Engineer: The target is a KilA-N DNA-binding domain-containing protein from Bacteria candidate phyla, possibly a single domain of it, and the binder is a 73-residue minibinder.

Target: MQKSPVPTELIEEMIYLLRGRKVLLDFDLAVLYGVPTSRLNEQVKRNIERFPEDFLFRLTQEEHLHLISQNAISKHGGRRKLPYAFTEQGVAMLFIVTLN

Starting design: DDDDEDEDLELFIYLVQATIEFHRLLKKLSEKEKGGDDDDDDEEDEEETRKLRKEIKEAEKKLMDILDELKRR

The two are predicted to dock like this:
């Protein structure tokens, strides 16, 4: 590949429809950014007041199990926190808080 | 009439790609500032850093344009 950007097809396959919104899950974003999920969520925690529910929400157990049953995501250990889902505005805000 | 879902999806993908590129460029700059090669007289290294800063500014502008479009929606 000439420029080696992340292919659009890869990103598209990580986008799910939850609660009527297109979202990316925190662990998928972390993979795309090349950082641990905990580092990504650190930025959210430091700036939680900037992430209303239409920017970021935590999956319910039902939503998580639904995605697993469709082979959309792999199983996680049972004691881990449920993933965050980032909407378009959530991804944008994550960039803003990373910028400064 | 329009397929607004396709435009929404394309914008989201575009945003994500732009944030990945921005993050990659920041990481690259951080590595150069933190502990790049210690060829202190390397003018080529200085030029590369200047180009990298320019790319970061362009990526930032691109992302700000995307954010403005999101606000209009």
């Amino acid at each position: 590949m000439q420029k080696s950007p992340v292919p659009t097809e890869l990103i598209e396959e990580m986008i799910y429809l939850l609660r009527g919104r297109k979202v990316l899950l925190d662990f998928d974003l972390a993979v795309l950014y090349g950082v641990p999920t905990s580092r990504l969520n650190e930025q959210v925690k430091r700036n939680i007041e900037r992430f209303p529910e239409d920017f970021l929400f935590r999956l319910t157990q039902e939503e998580h199990l639904h995605l697993i049953s469709q082979n959309a995501i792999s199983k996680h250990g049972g004691r881990r926190k449920l993933p965050y889902a980032f909407t378009e505005q959530g991804v944008a805000m994550l960039f803003i808080v990373t910028l400064n | 009439d329009d397929d607004d879902e396709d435009e929404d999806l394309e914008l989201f993908i575009y945003l994500v790609q732009a944030t990945i590129e921005f993050h990659r460029l920041l990481k690259k700059l951080s590595e150069k500032e933190k502990g790049g090669d210690d060829d202190d007289d390397d003018e080529e290294d200085e030029e590369e850093t200047r180009k990298l800063r320019k790319e970061i500014k362009e990526a930032e502008k691109k992302l700000m344009d995307i954010l403005d479009e999101l606000k209009r929606r």

How does the design sit?

Analyst: All the structures and outcomes here come from computation, with none measured by experiment. Helix 1 lays Leu9, Phe12, Ile13, Val16 and Ile20 along a largely hydrophobic target surface that includes Ile11, Ile15, Leu24 and Tyr33. Binder Phe22 joins helix 2 around target Phe95 and Leu99, while binder Asp8 lies near the like-charged target Glu88. Each step is compared with the parent, the best design so far.

Engineer: What happens with T19F in helix 1 and L70R in helix 2?

Analyst: The pair scores below the starting design, which remains the parent. Phe19 reaches target Val91 and Leu94 but gives up threonine's hydrogen bond to Tyr33. Arg70 adds a salt bridge to target Glu88, while binder Leu67 leaves target Phe95. The losses may outweigh the gains, though neither substitution is isolated.

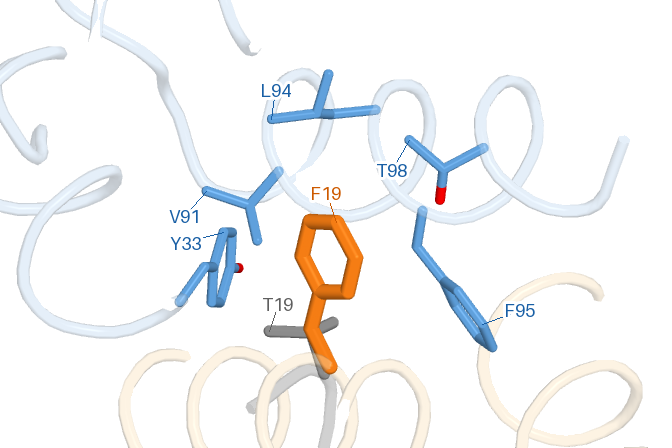
T19F, with the old side chain gray, the new one orange, and target residues including Tyr33, Val91 and Phe95 blue. In every panel, a dashed line is a polar contact in that particular model; the text counts only contacts that most of the models share.

Engineer: How about L9Y, I20A, K28D and S30A, all in helix 1?

Analyst: This variant outperforms the parent in silico and replaces it. Tyr9 keeps leucine's contacts with target Ile15 and Lys22, though not Glu12. Ala20 withdraws from target Val6 and Ile11 but stays against Leu32 and Tyr33, and binder Ile13 gains target Ile15. Positions 28 and 30 make no lasting contact. A smaller residue at 20 may let the helix settle, but the credit belongs to the group.

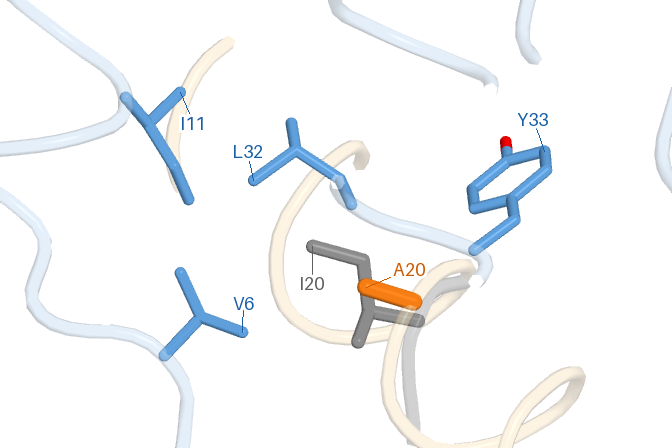
I20A beside target Val6, Ile11, Leu32 and Tyr33.

Engineer: And F22W, in the same helix?

Analyst: It is expected to be a stronger binder and is carried forward. Trp22 retains target Phe95 and Leu99 and extends to Thr98. The broader ring probably covers this hydrophobic patch more fully. Elsewhere, binder Phe12 gains a backbone hydrogen bond to target Glu88, while Thr19 loses its bond to target Tyr33 and Ala20 parts from target Leu32.

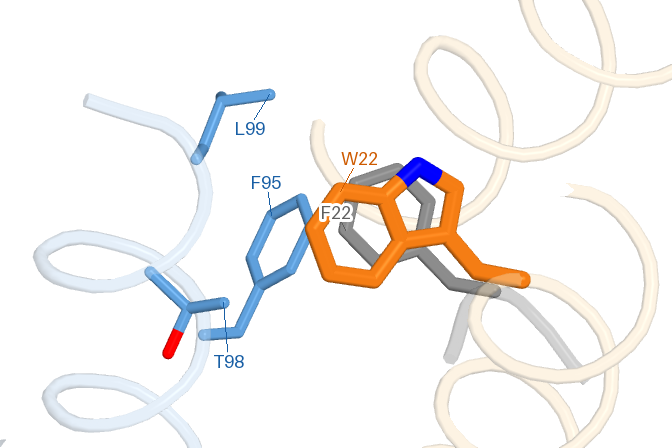
F22W with target Phe95, Thr98 and Leu99.

Engineer: What do D1S and D8R do?

Analyst: They score above the parent, and both are kept. Position 1, in a loop, has no settled contact either way. In helix 1, Arg8 replaces a likely repulsion from target Glu88 with a salt bridge. That charge reversal is the plausible cause, though it is not isolated. Binder Phe12 meanwhile loses its backbone hydrogen bond and its contact with target Val23.

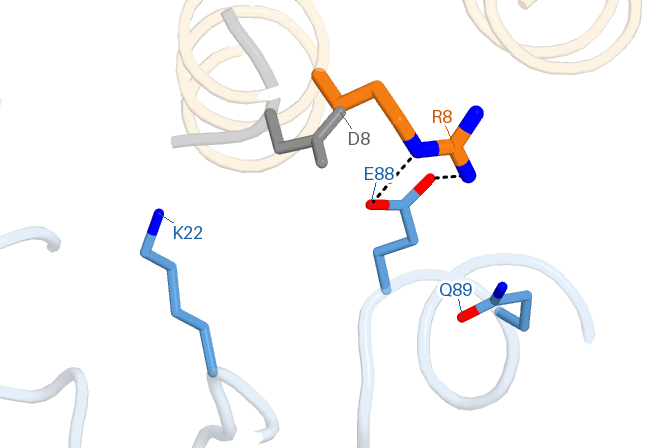
D8R near target Lys22, Glu88 and Gln89.

Engineer: What follows from R8Y with F12Q?

Analyst: The variant underperforms in silico, so the parent stays. Tyr8 trades the salt bridge for a hydrogen bond to target Glu88. The parent's Phe12 nestles among target Ile15, Lys22, Leu24, Thr87, Glu88 and Val91. Gln12 bonds to the target backbone at Lys22 but packs against only Leu24 and Glu88. Hydrogen bonds seem a poor exchange for the ring and the charge pair.

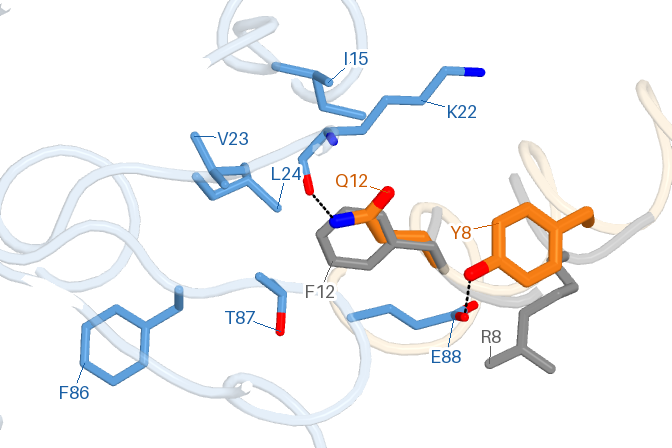
F12Q and R8Y among target residues including Ile15, Lys22, Leu24 and Glu88.

Engineer: How does Q17R fare?

Analyst: It scores about level with the parent and is not adopted. Gln17, in helix 1, touches target Pro5 and Ile11 and hydrogen-bonds to the backbone of Val6. Arg17 instead lies against target Thr8 and Ile11, apparently an even trade.

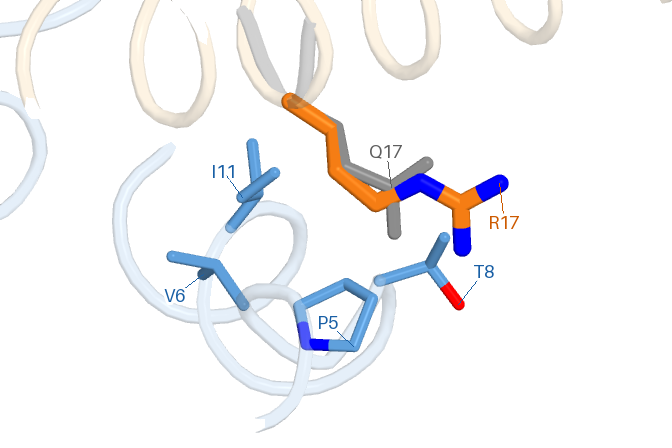
Q17R alongside target Pro5, Val6, Thr8 and Ile11.

Engineer: What about F12R with A20Y?

Analyst: That scores far below the parent and is dropped. The variant cannot be placed reliably, so its contacts are unknown. Arginine would bring a charge into Phe12's mostly hydrophobic site, and tyrosine would add bulk where Ala20 meets target Tyr33. Either could be responsible.

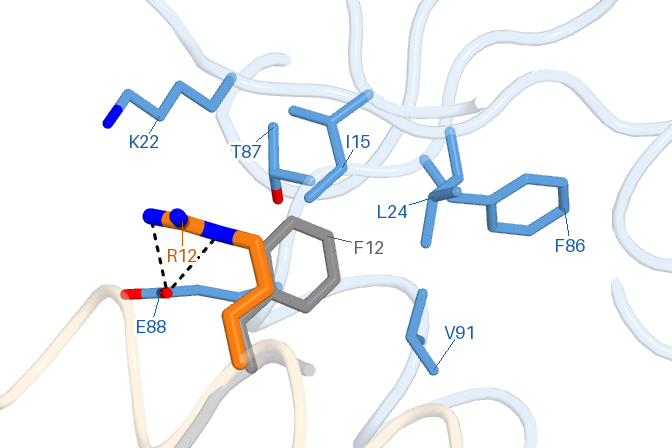
F12R with target residues including Ile15, Leu24, Glu88 and Val91.

Engineer: And R8Y paired with F12H?

Analyst: This is expected to be a much weaker binder, and the parent stands. Tyr8 rests against target Glu88 without a salt bridge. His12 retains only Glu88 of phenylalanine's target neighbours, and binder Val16 loses target Leu24. Since the earlier Gln12 variant also carries Tyr8, histidine appears to suit this site even less than glutamine.

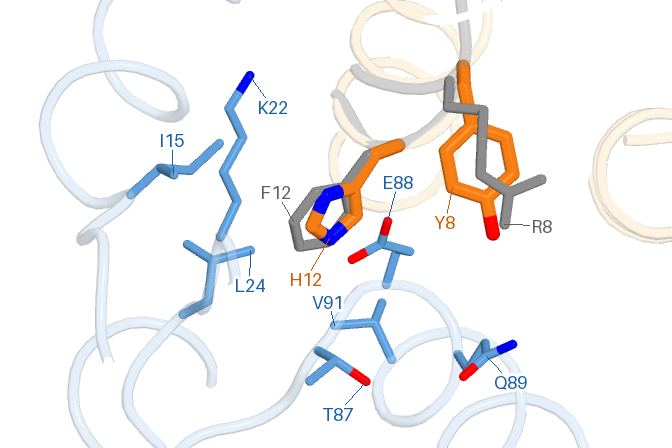
F12H and R8Y near target Ile15, Leu24, Glu88 and Val91.

Engineer: Where does the step with E5M, H23E, E60D and L63F land?

Analyst: Far below the parent, so none is kept. In helix 1, Met5 loses a faint contact with target Lys22, and Glu23 lies against target Tyr33 as histidine does. In helix 2, the shorter Asp60 only grazes target Leu99 and Phe95. Phe63 still meets target Phe95, but binder Leu67 loses both that residue and target Ile96. Helix 2 may sit less well, despite added contacts for binder Val16 and Thr19.

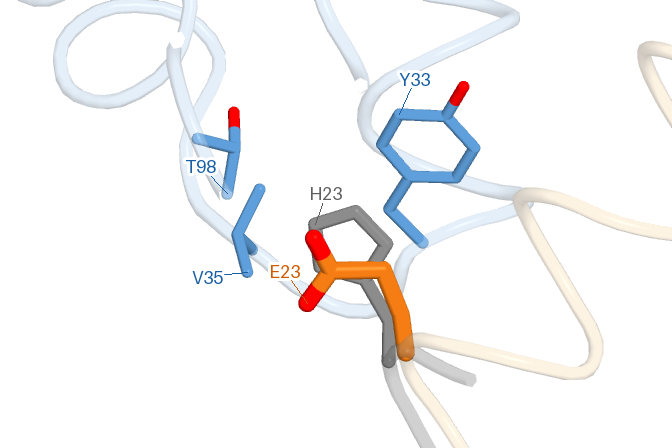
H23E beside target Tyr33, Val35 and Thr98.

Engineer: What comes of R8N and K27S?

Analyst: They underperform in silico and are set aside. The short, neutral Asn8 hardly reaches target Glu88, while position 27 has no stable contact before or after. Loss of the salt bridge is the likeliest explanation.

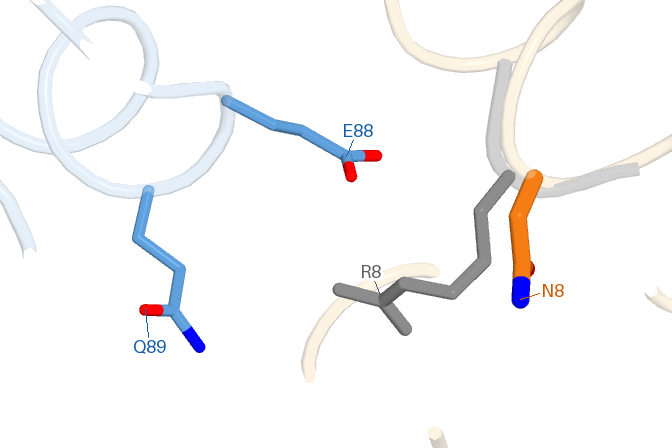
R8N with target Glu88 and Gln89.

Engineer: How do F12Q, L15M, Q17H and E60F do together?

Analyst: They score far below the parent, which is retained. No dependable arrangement emerges to explain why. The substitutions remove the Phe12 ring and also alter Leu15 by target Val91 and Ala92, Gln17 by target Val6, and Glu60 by target Leu99, so the blame cannot be divided.

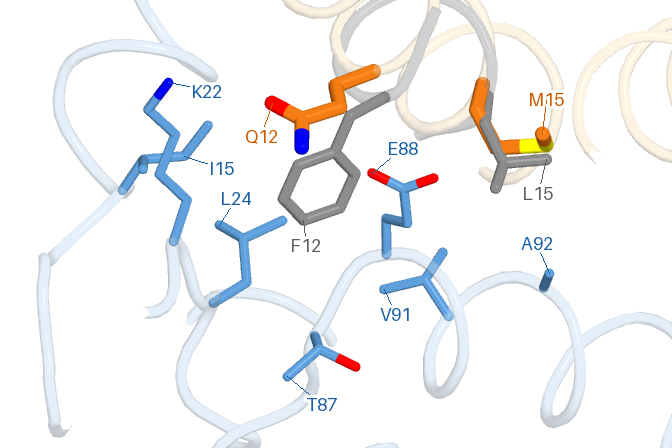
F12Q and L15M, with the variant laid onto the parent's pose, near target Ile15, Leu24, Val91 and Ala92.

Engineer: What about Y9W with M64F?

Analyst: The expectation is a weaker binder, so the parent is unchanged. Trp9 meets target Glu12, Ile15 and Lys22, just as Tyr9 does in this parent. In helix 2, Met64 only brushes target Phe95, whereas Phe64 packs against it and Leu99. Binder Gln17 gains a hydrogen bond to target Thr8, and Phe12 loses target Thr87. These contacts do not clearly explain the decline.

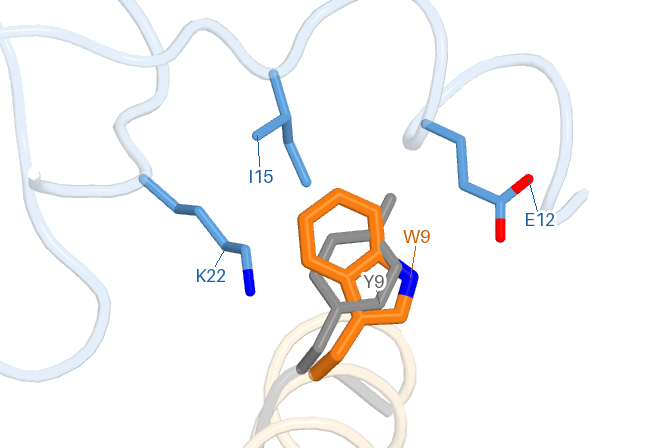
Y9W next to target Glu12, Ile15 and Lys22.

Engineer: And A20W alone?

Analyst: It underperforms by a wide margin in silico and is discarded. Ala20 touches just target Tyr33, while Trp20 adds target Pro5, Val6 and Leu32, with a hydrogen bond to the Leu32 backbone. Binder Gln17 loses target Pro5 and bonds to Thr8. The extra contacts conceal the cost, which may be crowding where the helix lies close to the target.

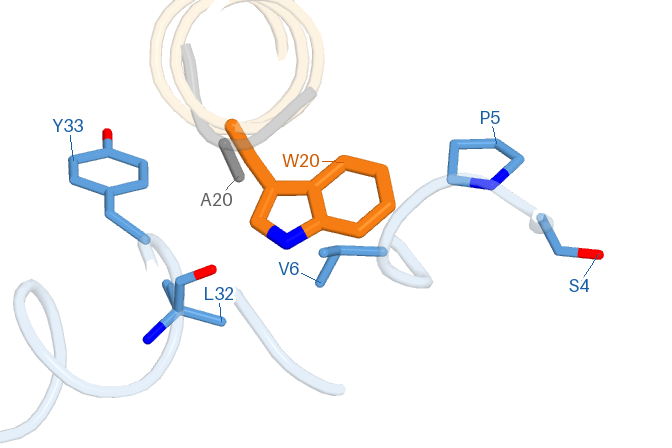
A20W amid target Ser4, Pro5, Val6, Leu32 and Tyr33.

Engineer: What is the effect of L63I with M64F?

Analyst: This pair scores above the parent and is carried forward. Ile63 keeps leucine's contact with target Phe95, and Phe64 spreads over target Phe95, Ile96 and Leu99. Binder Thr19 regains its hydrogen bond to target Tyr33 and packs against Phe95. Ala20 recovers target Leu32, though Leu67 loses target Ile96. Aromatic coverage plausibly helps, but M64F also appears in the unsuccessful step with Y9W, so its partner matters.

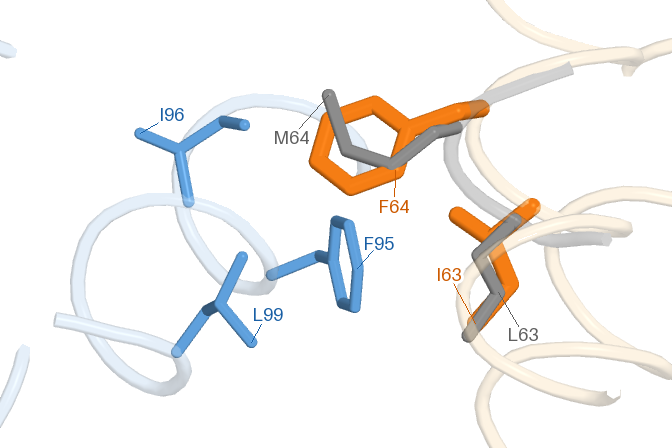
M64F and L63I with target Phe95, Ile96 and Leu99.

Engineer: How about Q17K and D42N?

Analyst: They perform about the same in silico, leaving the parent in place. Lys17 keeps target Ile11 and hydrogen-bonds to Thr8 instead of the Val6 backbone. Binder Ile13 loses target Glu12 and Ile15, and Tyr14 loses target Thr8. Loop position 42 has no persistent contact. Position 17 again seems to tolerate a long, positive side chain.

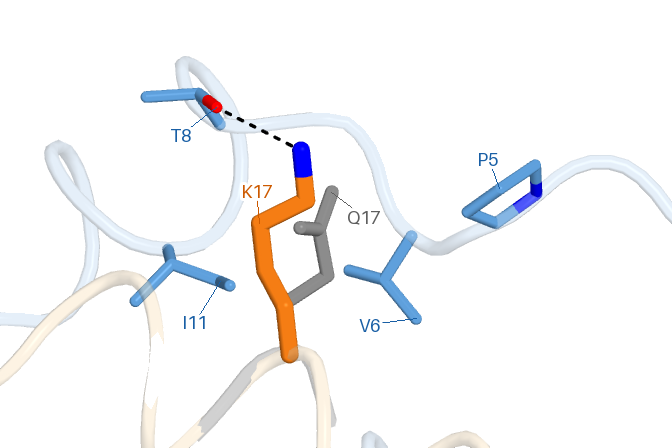
Q17K near target Pro5, Val6, Thr8 and Ile11.

Engineer: What does L70M do?

Analyst: It scores roughly even with the parent, so Leu70 stays. Both side chains lean on target Glu88 from helix 2, as might be expected of similarly sized hydrophobic residues. Binder Phe12 picks up target Val23 without evident benefit.

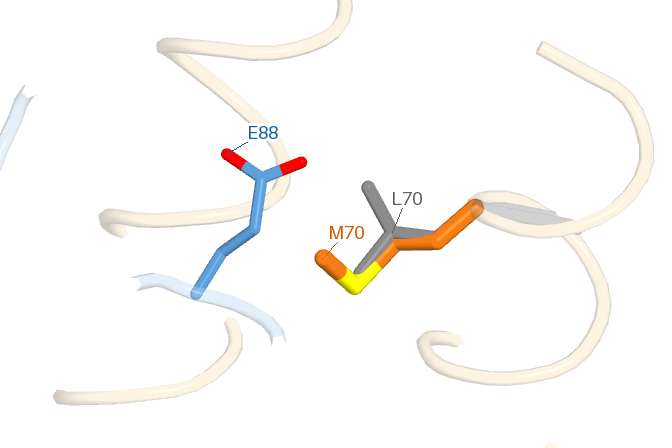
L70M beside target Glu88.

Engineer: And F12Y with I63M?

Analyst: The variant is expected to be a far weaker binder and is not kept. Tyr12 holds most of phenylalanine's contacts, loses target Lys22, and hydrogen-bonds to the target backbone at Leu24 and Phe86. Met63 still meets target Phe95 and Leu67 regains target Ile96, but the recovered contacts of binder Thr19 and Ala20 disappear. Accommodating the hydroxyl may shift helix 1, although I63M could also contribute.

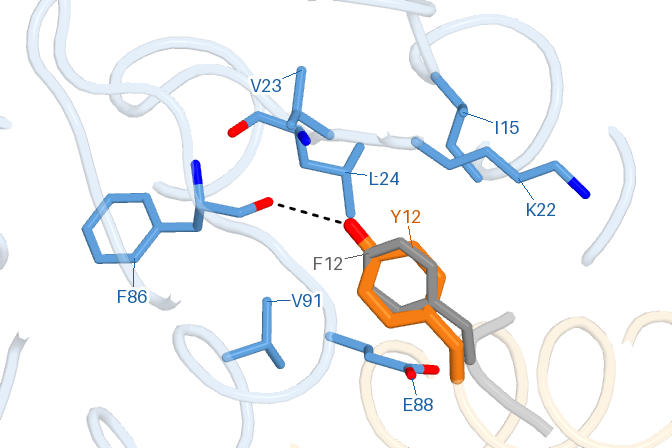
F12Y among target residues including Lys22, Leu24, Phe86 and Glu88.

Engineer: What happens with E5W, I13Q, A20F and W22I?

Analyst: They score far below the parent and are dropped, with no trustworthy placement to inspect. Gln13 would put a polar group where isoleucine meets target Thr8, Ile11, Glu12 and Ile15. Phe20 adds bulk, Ile22 removes the ring over target Phe95, and Trp5 replaces a marginal contact with target Lys22. Several of these could hurt.

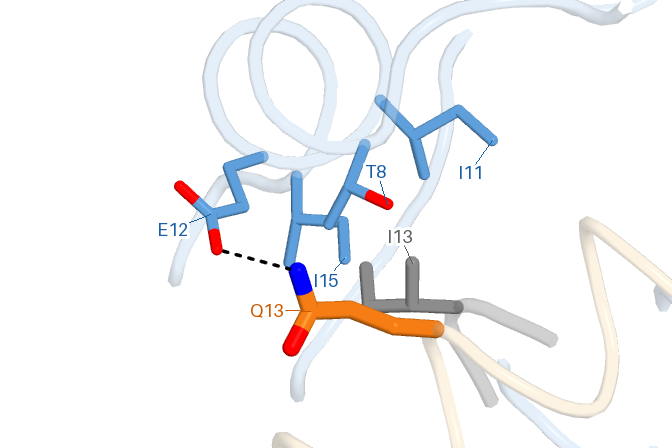
I13Q with target Thr8, Ile11, Glu12 and Ile15.

Engineer: How does V16Y with L70R compare?

Analyst: It underperforms heavily in silico, and the parent remains. Val16 touches target Ile11 and Leu24, and Tyr16 also reaches target Met14, Leu29, Leu32 and Tyr33, bonding to the backbone of Asp28. Arg70 forms a salt bridge with target Glu88, but Arg8 loses its own. Binder Tyr14 and Phe64 lose target Thr8 and Ile96, respectively. The tyrosine may act as a wedge, or the arginines may compete.

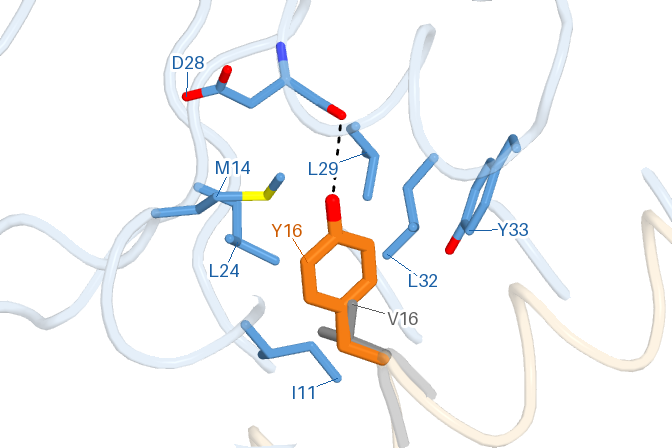
V16Y amid target residues including Ile11, Leu24, Asp28 and Tyr33.

Engineer: Which design is best overall?

Analyst: The one carrying D1S, D8R, L9Y, I20A, F22W, K28D, S30A, L63I and M64F. It scores far above the start, and its interface is predicted with confidence.

Final design: SDDDEDERYELFIYLVQATAEWHRLLKDLAEKEKGGDDDDDDEEDEEETRKLRKEIKEAEKKIFDILDELKRR

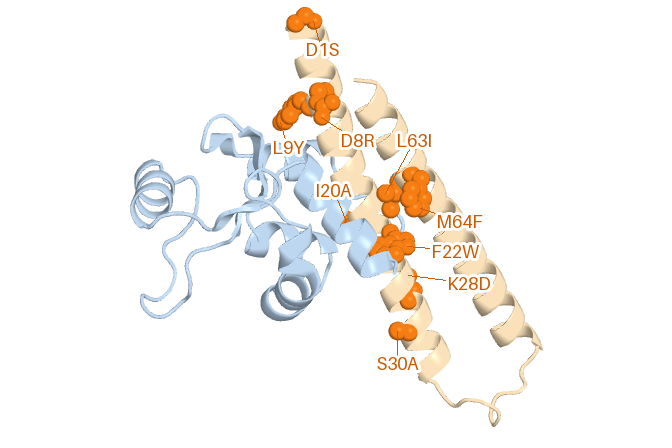
The final complex, with the target pale blue, the binder pale orange, and side chains that differ from the start as orange spheres.

Engineer: So what does this target want from a binder?

Analyst: The predictions favor a closely fitted hydrophobic face on helix 1. That means Phe12 among target Ile15, Leu24 and Val91, supported by binder Tyr9, Ile13 and a compact Val16, with a small residue at 20 against target Leu32 and Tyr33. They also favor a positive side chain at binder position 8 for target Glu88, and broad coverage of target Phe95 and Leu99 by Trp22 and the Ile63 and Phe64 pair. Binder position 17 accepts glutamine, arginine or lysine, and 70 accepts leucine or methionine.

They argue against large aromatics at binder position 20. Variants with more polar residues at 12, neutral ones replacing Arg8, rings at 16 or 19, or arginine at 70 also fall behind, though always alongside other substitutions. On this surface, fit and charge pairing appear to matter more than simply adding contacts.